Side-chain swaps in a minibinder against a MarR family regulator

The target was a MarR family transcriptional regulator from Micrococcales.

Target sequence: MSAENSQPRWLDDREKAVWLTLREFIWEFPAAMDRQLQRDSALSNVEYSVLAALSECEGARKRSGDLAADLGWDRSRLSHLVKRMESKGTVERAISDVDGRGQDIVLTDVGWDEIRAAAPGHVTFVRESIFDPLTPEEQDQLESMLTRVRARITADGLWGRHKASPEYPSGTAGNSDACSTPQGG

Starting binder sequence: MEEYRKKYAKELEQLAQEAVDNDFNDDEAASLLFDWADDKKLADSIADFLYAGFLYIYRKKKQ

Structure prediction before any mutation:
Amino acid sequence: MSAENSQPRWLDDREKAVWLTLREFIWEFPAAMDRQLQRDSALSNVEYSVLAALSECEGARKRSGDLAADLGWDRSRLSHLVKRMESKGTVERAISDVDGRGQDIVLTDVGWDEIRAAAPGHVTFVRESIFDPLTPEEQDQLESMLTRVRARITADGLWGRHKASPEYPSGTAGNSDACSTPQGG
Amino acid sequence: MEEYRKKYAKELEQLAQEAVDNDFNDDEAASLLFDWADDKKLADSIADFLYAGFLYIYRKKKQ
């Protein structure tokens, strides 16, 4: 439909204030994580996210497409990042045991050393930045609100490249069994 | 972050046009952007922010 046939309903003042607050957070929080992680480790925020996600998976490995879906990232972005992480030795690619044709991303011993060294400072940063300013009730509300917004985006086909597989719905109350790797927890 | 979009606006436009002109698939387009960002030594948070803007431009050019 051409734009000359309709005007959108523009955001009102309240909606605009909420949107600007959210947009600022989306833009600036990753930079804050990069600064904290670069201060305390050799990792960027996205590298940390990959290592953390793998560390929680059985065997510390996951198919690249599933990893992208779990992180909410476009697959092409993940592929480029993994190439860099391979060159650093923190992950490696392996032929998938399930399929024999796809690739698994596998956490290496170097990757384990990196995530174990970085995790305490990063967890502290996350707790202080996100959770400490909020009551437990507000934390529950935040989870609920973000879940609903994500579900709407997913329903419109705009979250990632594909809708979540019915066999692996995102947002399971517990950790996914395939990716849960308890370490004392 | 808006300052990075303004600073690199021309380069993002040029990269998006290059991706369209060469009929890149999504992986090739992403690599074009992130190889450029790596060459500039941009922090990942900045590169990811610019990637979102790049994709917007790239997809509009393909429409």
């Amino acid at each position: 439909m051409s734009a000359e046939n309709s005007q959108p309903r523009w955001l009102d003042d309240r909606e605009k204030a909420v949107w600007l607050t959210l947009r600022e957070f989306i833009w600036e929080f990753p930079a804050a994580m990069d600064r904290q992680l670069q201060r305390d480790s050799a990792l960027s925020n996205v590298e940390y996210s990959v290592l953390a996600a793998l560390s929680e998976c059985e065997g510390a490995r996951k198919r690249s497409g599933d990893l992208a879906a779990d992180l909410g990232w476009d697959r092409s972005r993940l592929s480029h990042l993994v190439k860099r992480m391979e060159s650093k030795g923190t992950v490696e690619r392996a032929i998938s045991d399930v399929d024999g044709r796809g690739q698994d991303i596998v956490l290496t011993d170097v990757g384990w050393d990196e995530i174990r060294a970085a995790a305490p400072g990063h967890v502290t940063f996350v707790r202080e930045s996100i959770f400490d300013p909020l009551t437990p009730e507000e934390q529950d509300q935040l989870e609920s609100m973000l879940t609903r917004v994500r579900a709407r985006i997913t329903a419109d086909g705009l979250w990632g490249r594909h809708k979540a597989s019915p066999e692996y719905p995102s947002g399971t109350a517990g950790n996914s069994d395939a990716c849960s790797t308890p370490q004392g927890g | 972050m808006e300052e990075y979009r303004k600073k690199y606006a021309k380069e993002l436009e040029q990269l998006a046009q290059e991706a369209v002109d060469n009929d890149f698939n999504d992986d090739e387009a992403a690599s074009l952007l992130f190889d450029w960002a790596d060459d500039k030594k941009l922090a990942d948070s900045i590169a990811d922010f610019l990637y979102a803007g790049f994709l917007y431009i790239y997809r509009k050019k393909k429409q």

Every structure and every effect on binding described here was computed, not measured.

The first variant combined E2M and D44N. In the starting binder, which served as the baseline, E2 in helix 1 lay against target W27. Binder D44 in helix 3 formed salt bridges with target R77 and R84, hydrogen-bonded to target S44 and touched target V46, close to the like charge of target E47. Computed binding fell sharply, and no reliable bound arrangement emerged. Losing the charge that paired with the arginines was a plausible cause, although the swaps were not separated.

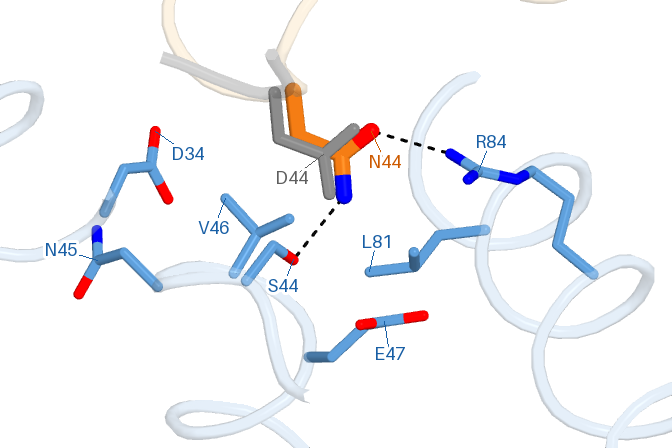
D44N near target S44, V46, E47 and R84, with the old side chain gray, the new one orange and target residues blue. Only one of the repeated predictions is pictured each time, with dashes for its possible hydrogen bonds; the text goes by what most predictions agree on, which may be fewer bonds.

S31T altered a helix 2 serine that only grazed target H80. The swap was predicted to be tolerated, with no real gain, and was not kept. Threonine rested more fully against the histidine, but its extra methyl group apparently added little.

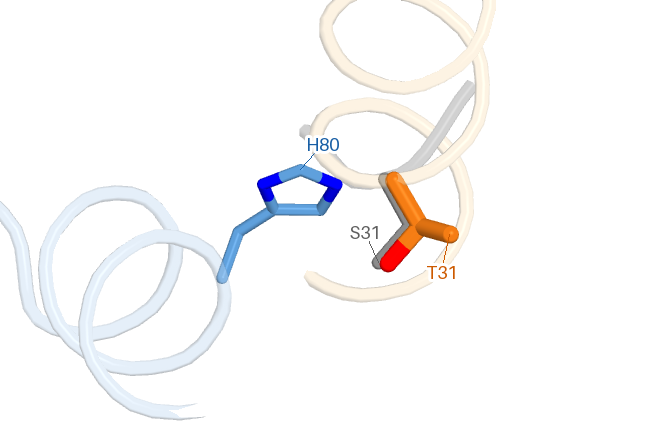
S31T beside target H80.

M1I and S45D came together. Binder M1 lay against target W27 and made a backbone hydrogen bond with target E28, while S45 in helix 3 touched target P30 and A31 and hydrogen-bonded to target D34. The variant scored far below the baseline. It could not be placed on the target with confidence. Repulsion between the new aspartate and target D34 was a reasonable suspect, but M1I may have contributed.

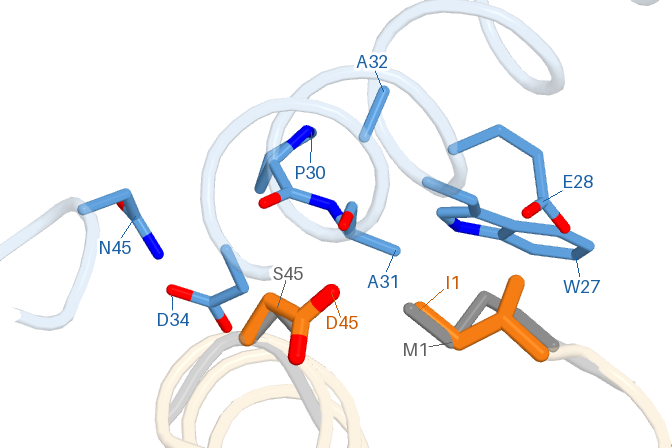
S45D and M1I, overlaid on the baseline's pose, with target W27, E28, P30, A31 and D34.

L55W enlarged a helix 3 residue that had marginal contact with target D74. Computed binding stayed about level, and leucine was retained. The tryptophan found no consistent partner, suggesting that this position lay outside the useful interface.

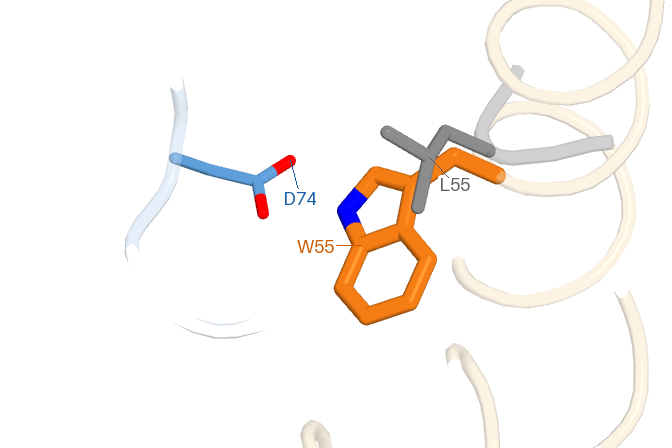
L55W near target D74.

F34Q put an amide in place of the helix 2 ring that rested against target R77 and H80. This was predicted to be severely damaging, and the complex lost its defined arrangement. An aromatic ring offers a broad, flat face to arginine and histidine, which flexible, polar glutamine probably could not reproduce.

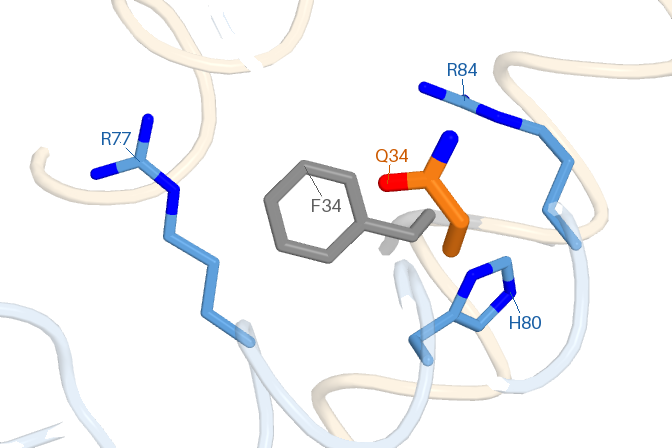
F34Q with target R77, H80 and R84.

In helix 3, Y51H replaced a tyrosine that both leaned on target D74 and hydrogen-bonded to it. The result was a poorer predicted binder. Histidine only brushed that aspartate, probably because it lacked tyrosine's reach. Binder D27 also traded a hydrogen bond to target S76 for simple packing, and binder A30 lost touch with that serine, while binder D38 gained a hydrogen bond to target H80.

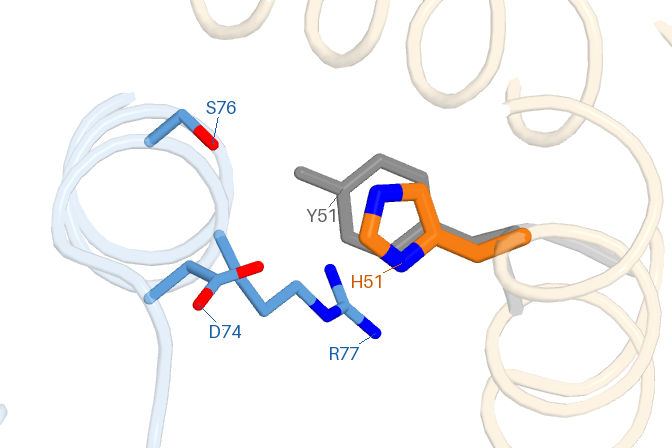
Y51H with target D74, S76 and R77.

D44Q changed only the binder aspartate that bridged target R77 and R84. Computed binding went down steeply, leaving no trustworthy model of the complex. Glutamine, like asparagine before it, could form hydrogen bonds but carried no charge, which strengthened the case that the arginines needed an acidic partner here.

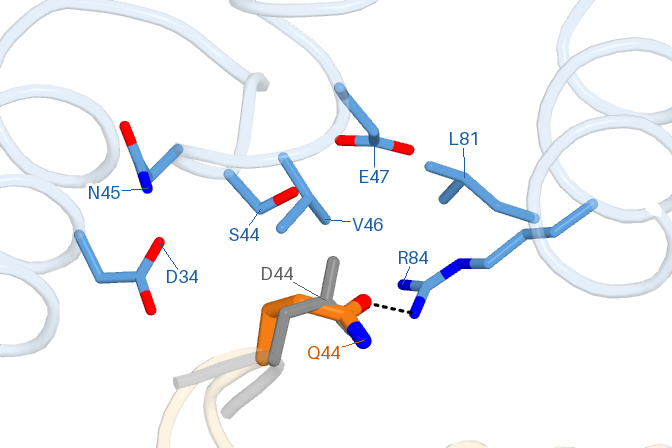
D44Q among target S44, V46, E47 and R84.

The next variant paired F34D with A43S. Binder F34 had covered target R77 and H80, whereas A43, in the loop before helix 3, only skimmed target D34 and Q38. The pair scored far below the baseline, and its placement on the target was uncertain. Given F34Q, removal of the ring could explain this, even with an acid offered to the nearby arginine. The share due to A43S remained unknown.

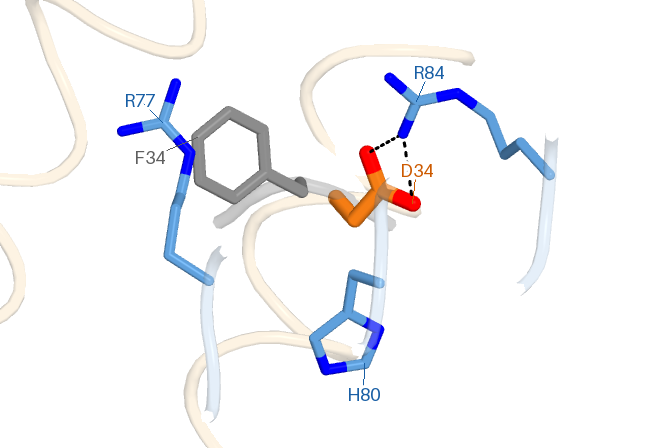
F34D with target R77, H80 and R84.

D26T and A30D both lay in helix 2, where D26 grazed target S76 and A30 sat against it. Together they were predicted to be damaging. Binder T26 made no lasting contact, and binder D30 hydrogen-bonded to target S76 but approached the negative charge of target D74. Binder D27 exchanged a hydrogen bond to target S76 for packing, and binder Y51 lost its packing against target D74. Repulsion and disturbed neighbours may have outweighed the new bond.

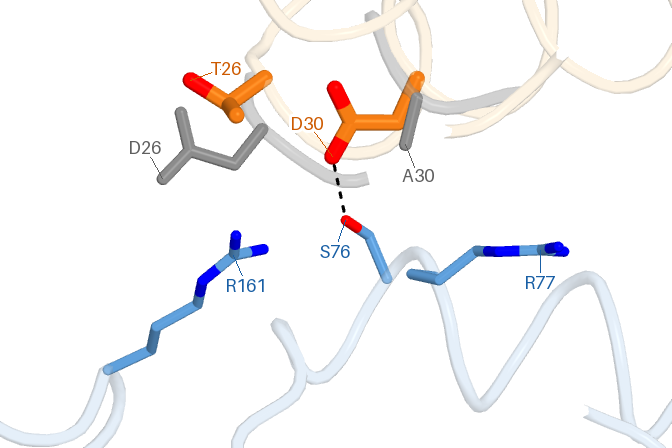
A30D and D26T with target S76, R77 and R161.

E2M was then combined with D38E. Binder E2 had touched target W27, and D38 in helix 2 had formed a salt bridge with target R84. Computed binding went up, and this variant became the baseline. Both new residues kept the same partners. Methionine may have suited the nonpolar face of tryptophan better, or the longer glutamate may have reached the arginine more comfortably, but neither swap could be credited alone. The result also pointed to D44N as the likelier problem in the first variant.

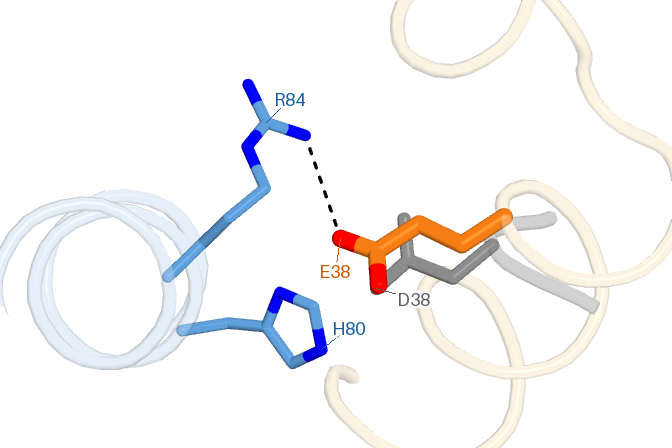
D38E with target H80 and R84.

On this baseline, D27T and D48W removed two binder acids. D27 had held target S76 through backbone and side-chain hydrogen bonds, and D48 in helix 3 had formed a salt bridge with target R77. The variant was a much poorer predicted binder, with no dependable docking arrangement. Lost polar contacts or the bulk of tryptophan could have been responsible.

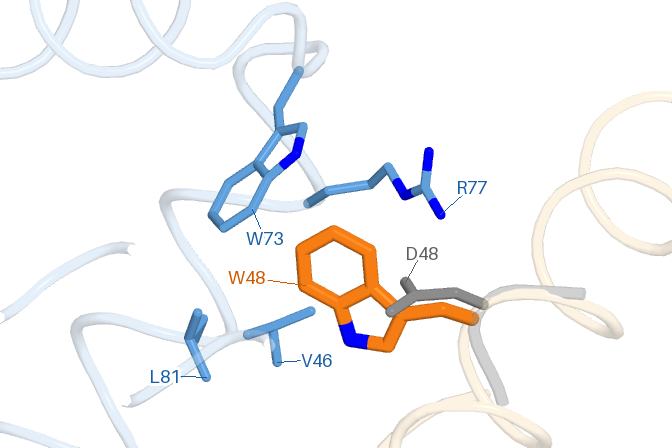
D48W among target V46, W73, R77 and L81.

F34S placed a small hydroxyl side chain where the binder's ring had met target R77 and H80. Computed binding dropped heavily, and no convincing complex was found. Variants with an amide, an acid and a hydroxyl here had now fared alike, suggesting that the missing large nonpolar surface was the common cause.

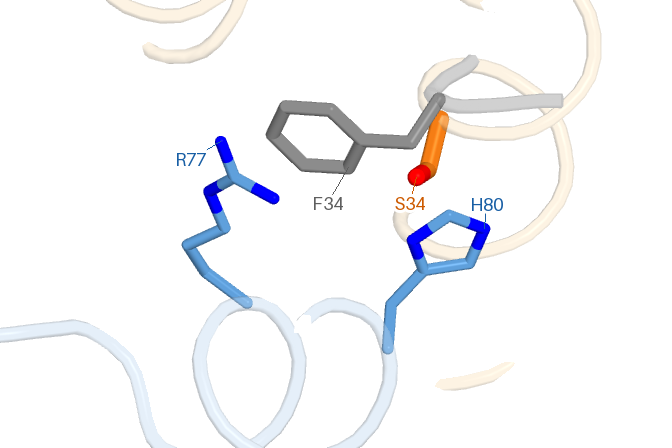
F34S, overlaid on the baseline's pose, with target R77 and H80.

D44M offered a nonpolar side chain where the binder aspartate had contacted target S44, V46, R77 and R84. The swap was predicted to be highly damaging, and the binder's position became uncertain. Any benefit from packing near target V46 or relieving repulsion from target E47 was apparently small beside the loss of the salt bridges.

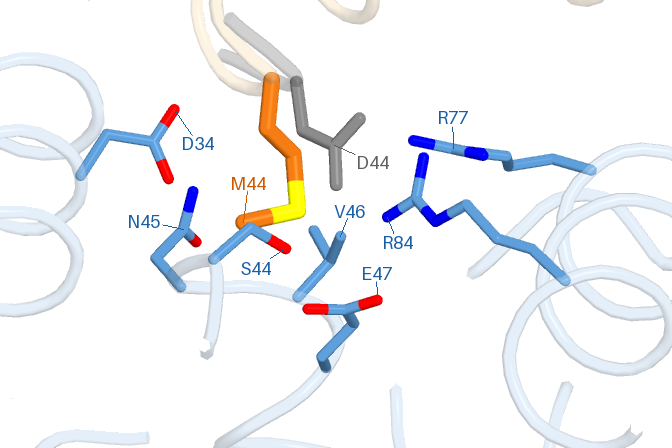
D44M, overlaid on the baseline's pose, with target S44, V46, E47, R77 and R84.

A43M lengthened the binder's loop alanine, which scarcely reached target D34. This single swap was predicted to be advantageous and joined E2M and D38E in the baseline. Methionine lay across target A31, D34, R35 and Q38. Its long, flexible chain probably covered helical surface that alanine had left open, since even polar residues present carbon atoms for packing.

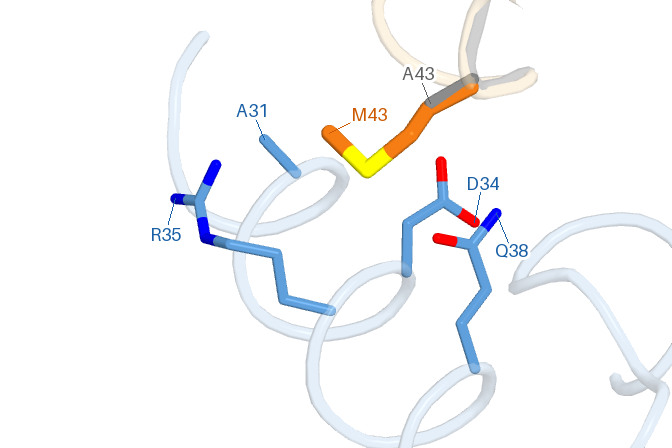
A43M with target A31, D34, R35 and Q38.

A52P and I57L changed helix 3 residues that had no persistent contact with the target. The variant scored about level with the baseline and was set aside. Neither new residue engaged the target, and binder D27 lost its backbone hydrogen bond to target S76. Proline usually strains a helix, and the contacts did not explain why it was tolerated.

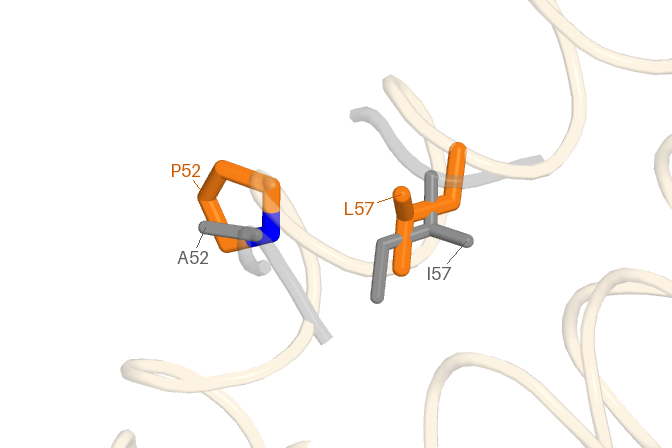
A52P and I57L, with no target residue close enough to be drawn.

E38H replaced the binder glutamate that paired with target R84. Computed binding went down, so glutamate stayed. Histidine made no stable contact with the target, probably because a mostly neutral ring could not sustain the salt bridge that both aspartate and glutamate had formed.

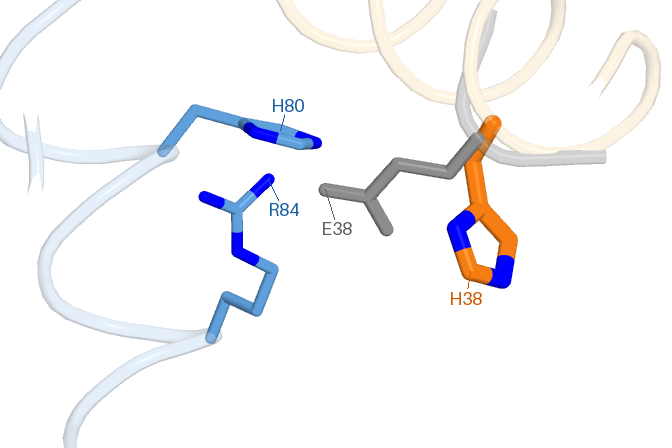
E38H with target H80 and R84.

R5L and S31D altered a helix 1 arginine with no regular target partner and the helix 2 serine that brushed target H80. Computed binding was essentially unchanged, and neither swap was adopted. Binder L5 remained out of contact, while binder D31 settled against target H80 and formed a salt bridge with target K83. That ion pair may only have repaid the cost of drawing its charges out of water, although an offsetting effect of R5L was also possible.

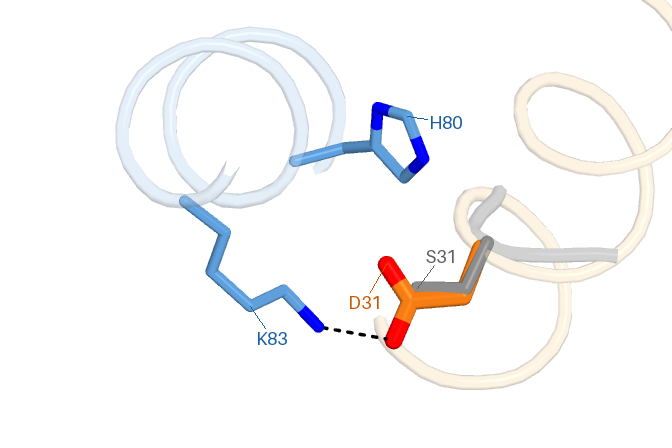
S31D with target H80 and K83.

The best design overall carried E2M, D38E and A43M. It was a far better predicted binder than the starting design, and its interface was modelled with confidence.

Final binder sequence: MMEYRKKYAKELEQLAQEAVDNDFNDDEAASLLFDWAEDKKLMDSIADFLYAGFLYIYRKKKQ

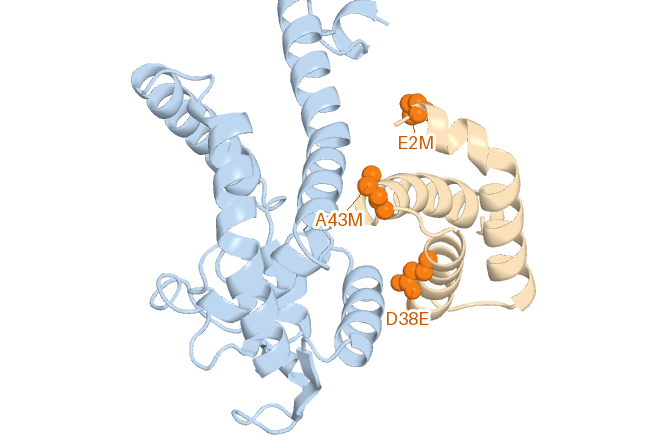
The whole final complex, with the target pale blue, the binder pale orange and the side chains changed by E2M, D38E and A43M as orange spheres.

The predictions favored a binder organized around target R77, H80 and R84. This patch called for an aromatic ring at binder position 34, aspartate at 44 and an acid at 38, supported by binder D48 against target R77 and binder D35 against target H80. Nearby, they favored keeping binder Y51 within reach of target D74, and binder D27 and a small A30 beside target S76. Along the target helix from W27 to Q38, they favored nonpolar packing, most clearly from methionine at binder position 43. Binder M1, M2 and F49 met target W27 there, and binder S45 hydrogen-bonded to target D34, although none of these four was tested alone.

The changes to avoid were neutral replacements for the acids at binder positions 38 and 44, polar residues at 34 and a shorter ring at 51. Paired swaps also argued, less firmly, against new acids facing target D34 or D74 and against bulk at binder position 48. Extra contacts from binder position 31, and swaps at the outlying positions 5, 52, 55 and 57, brought no predicted gain.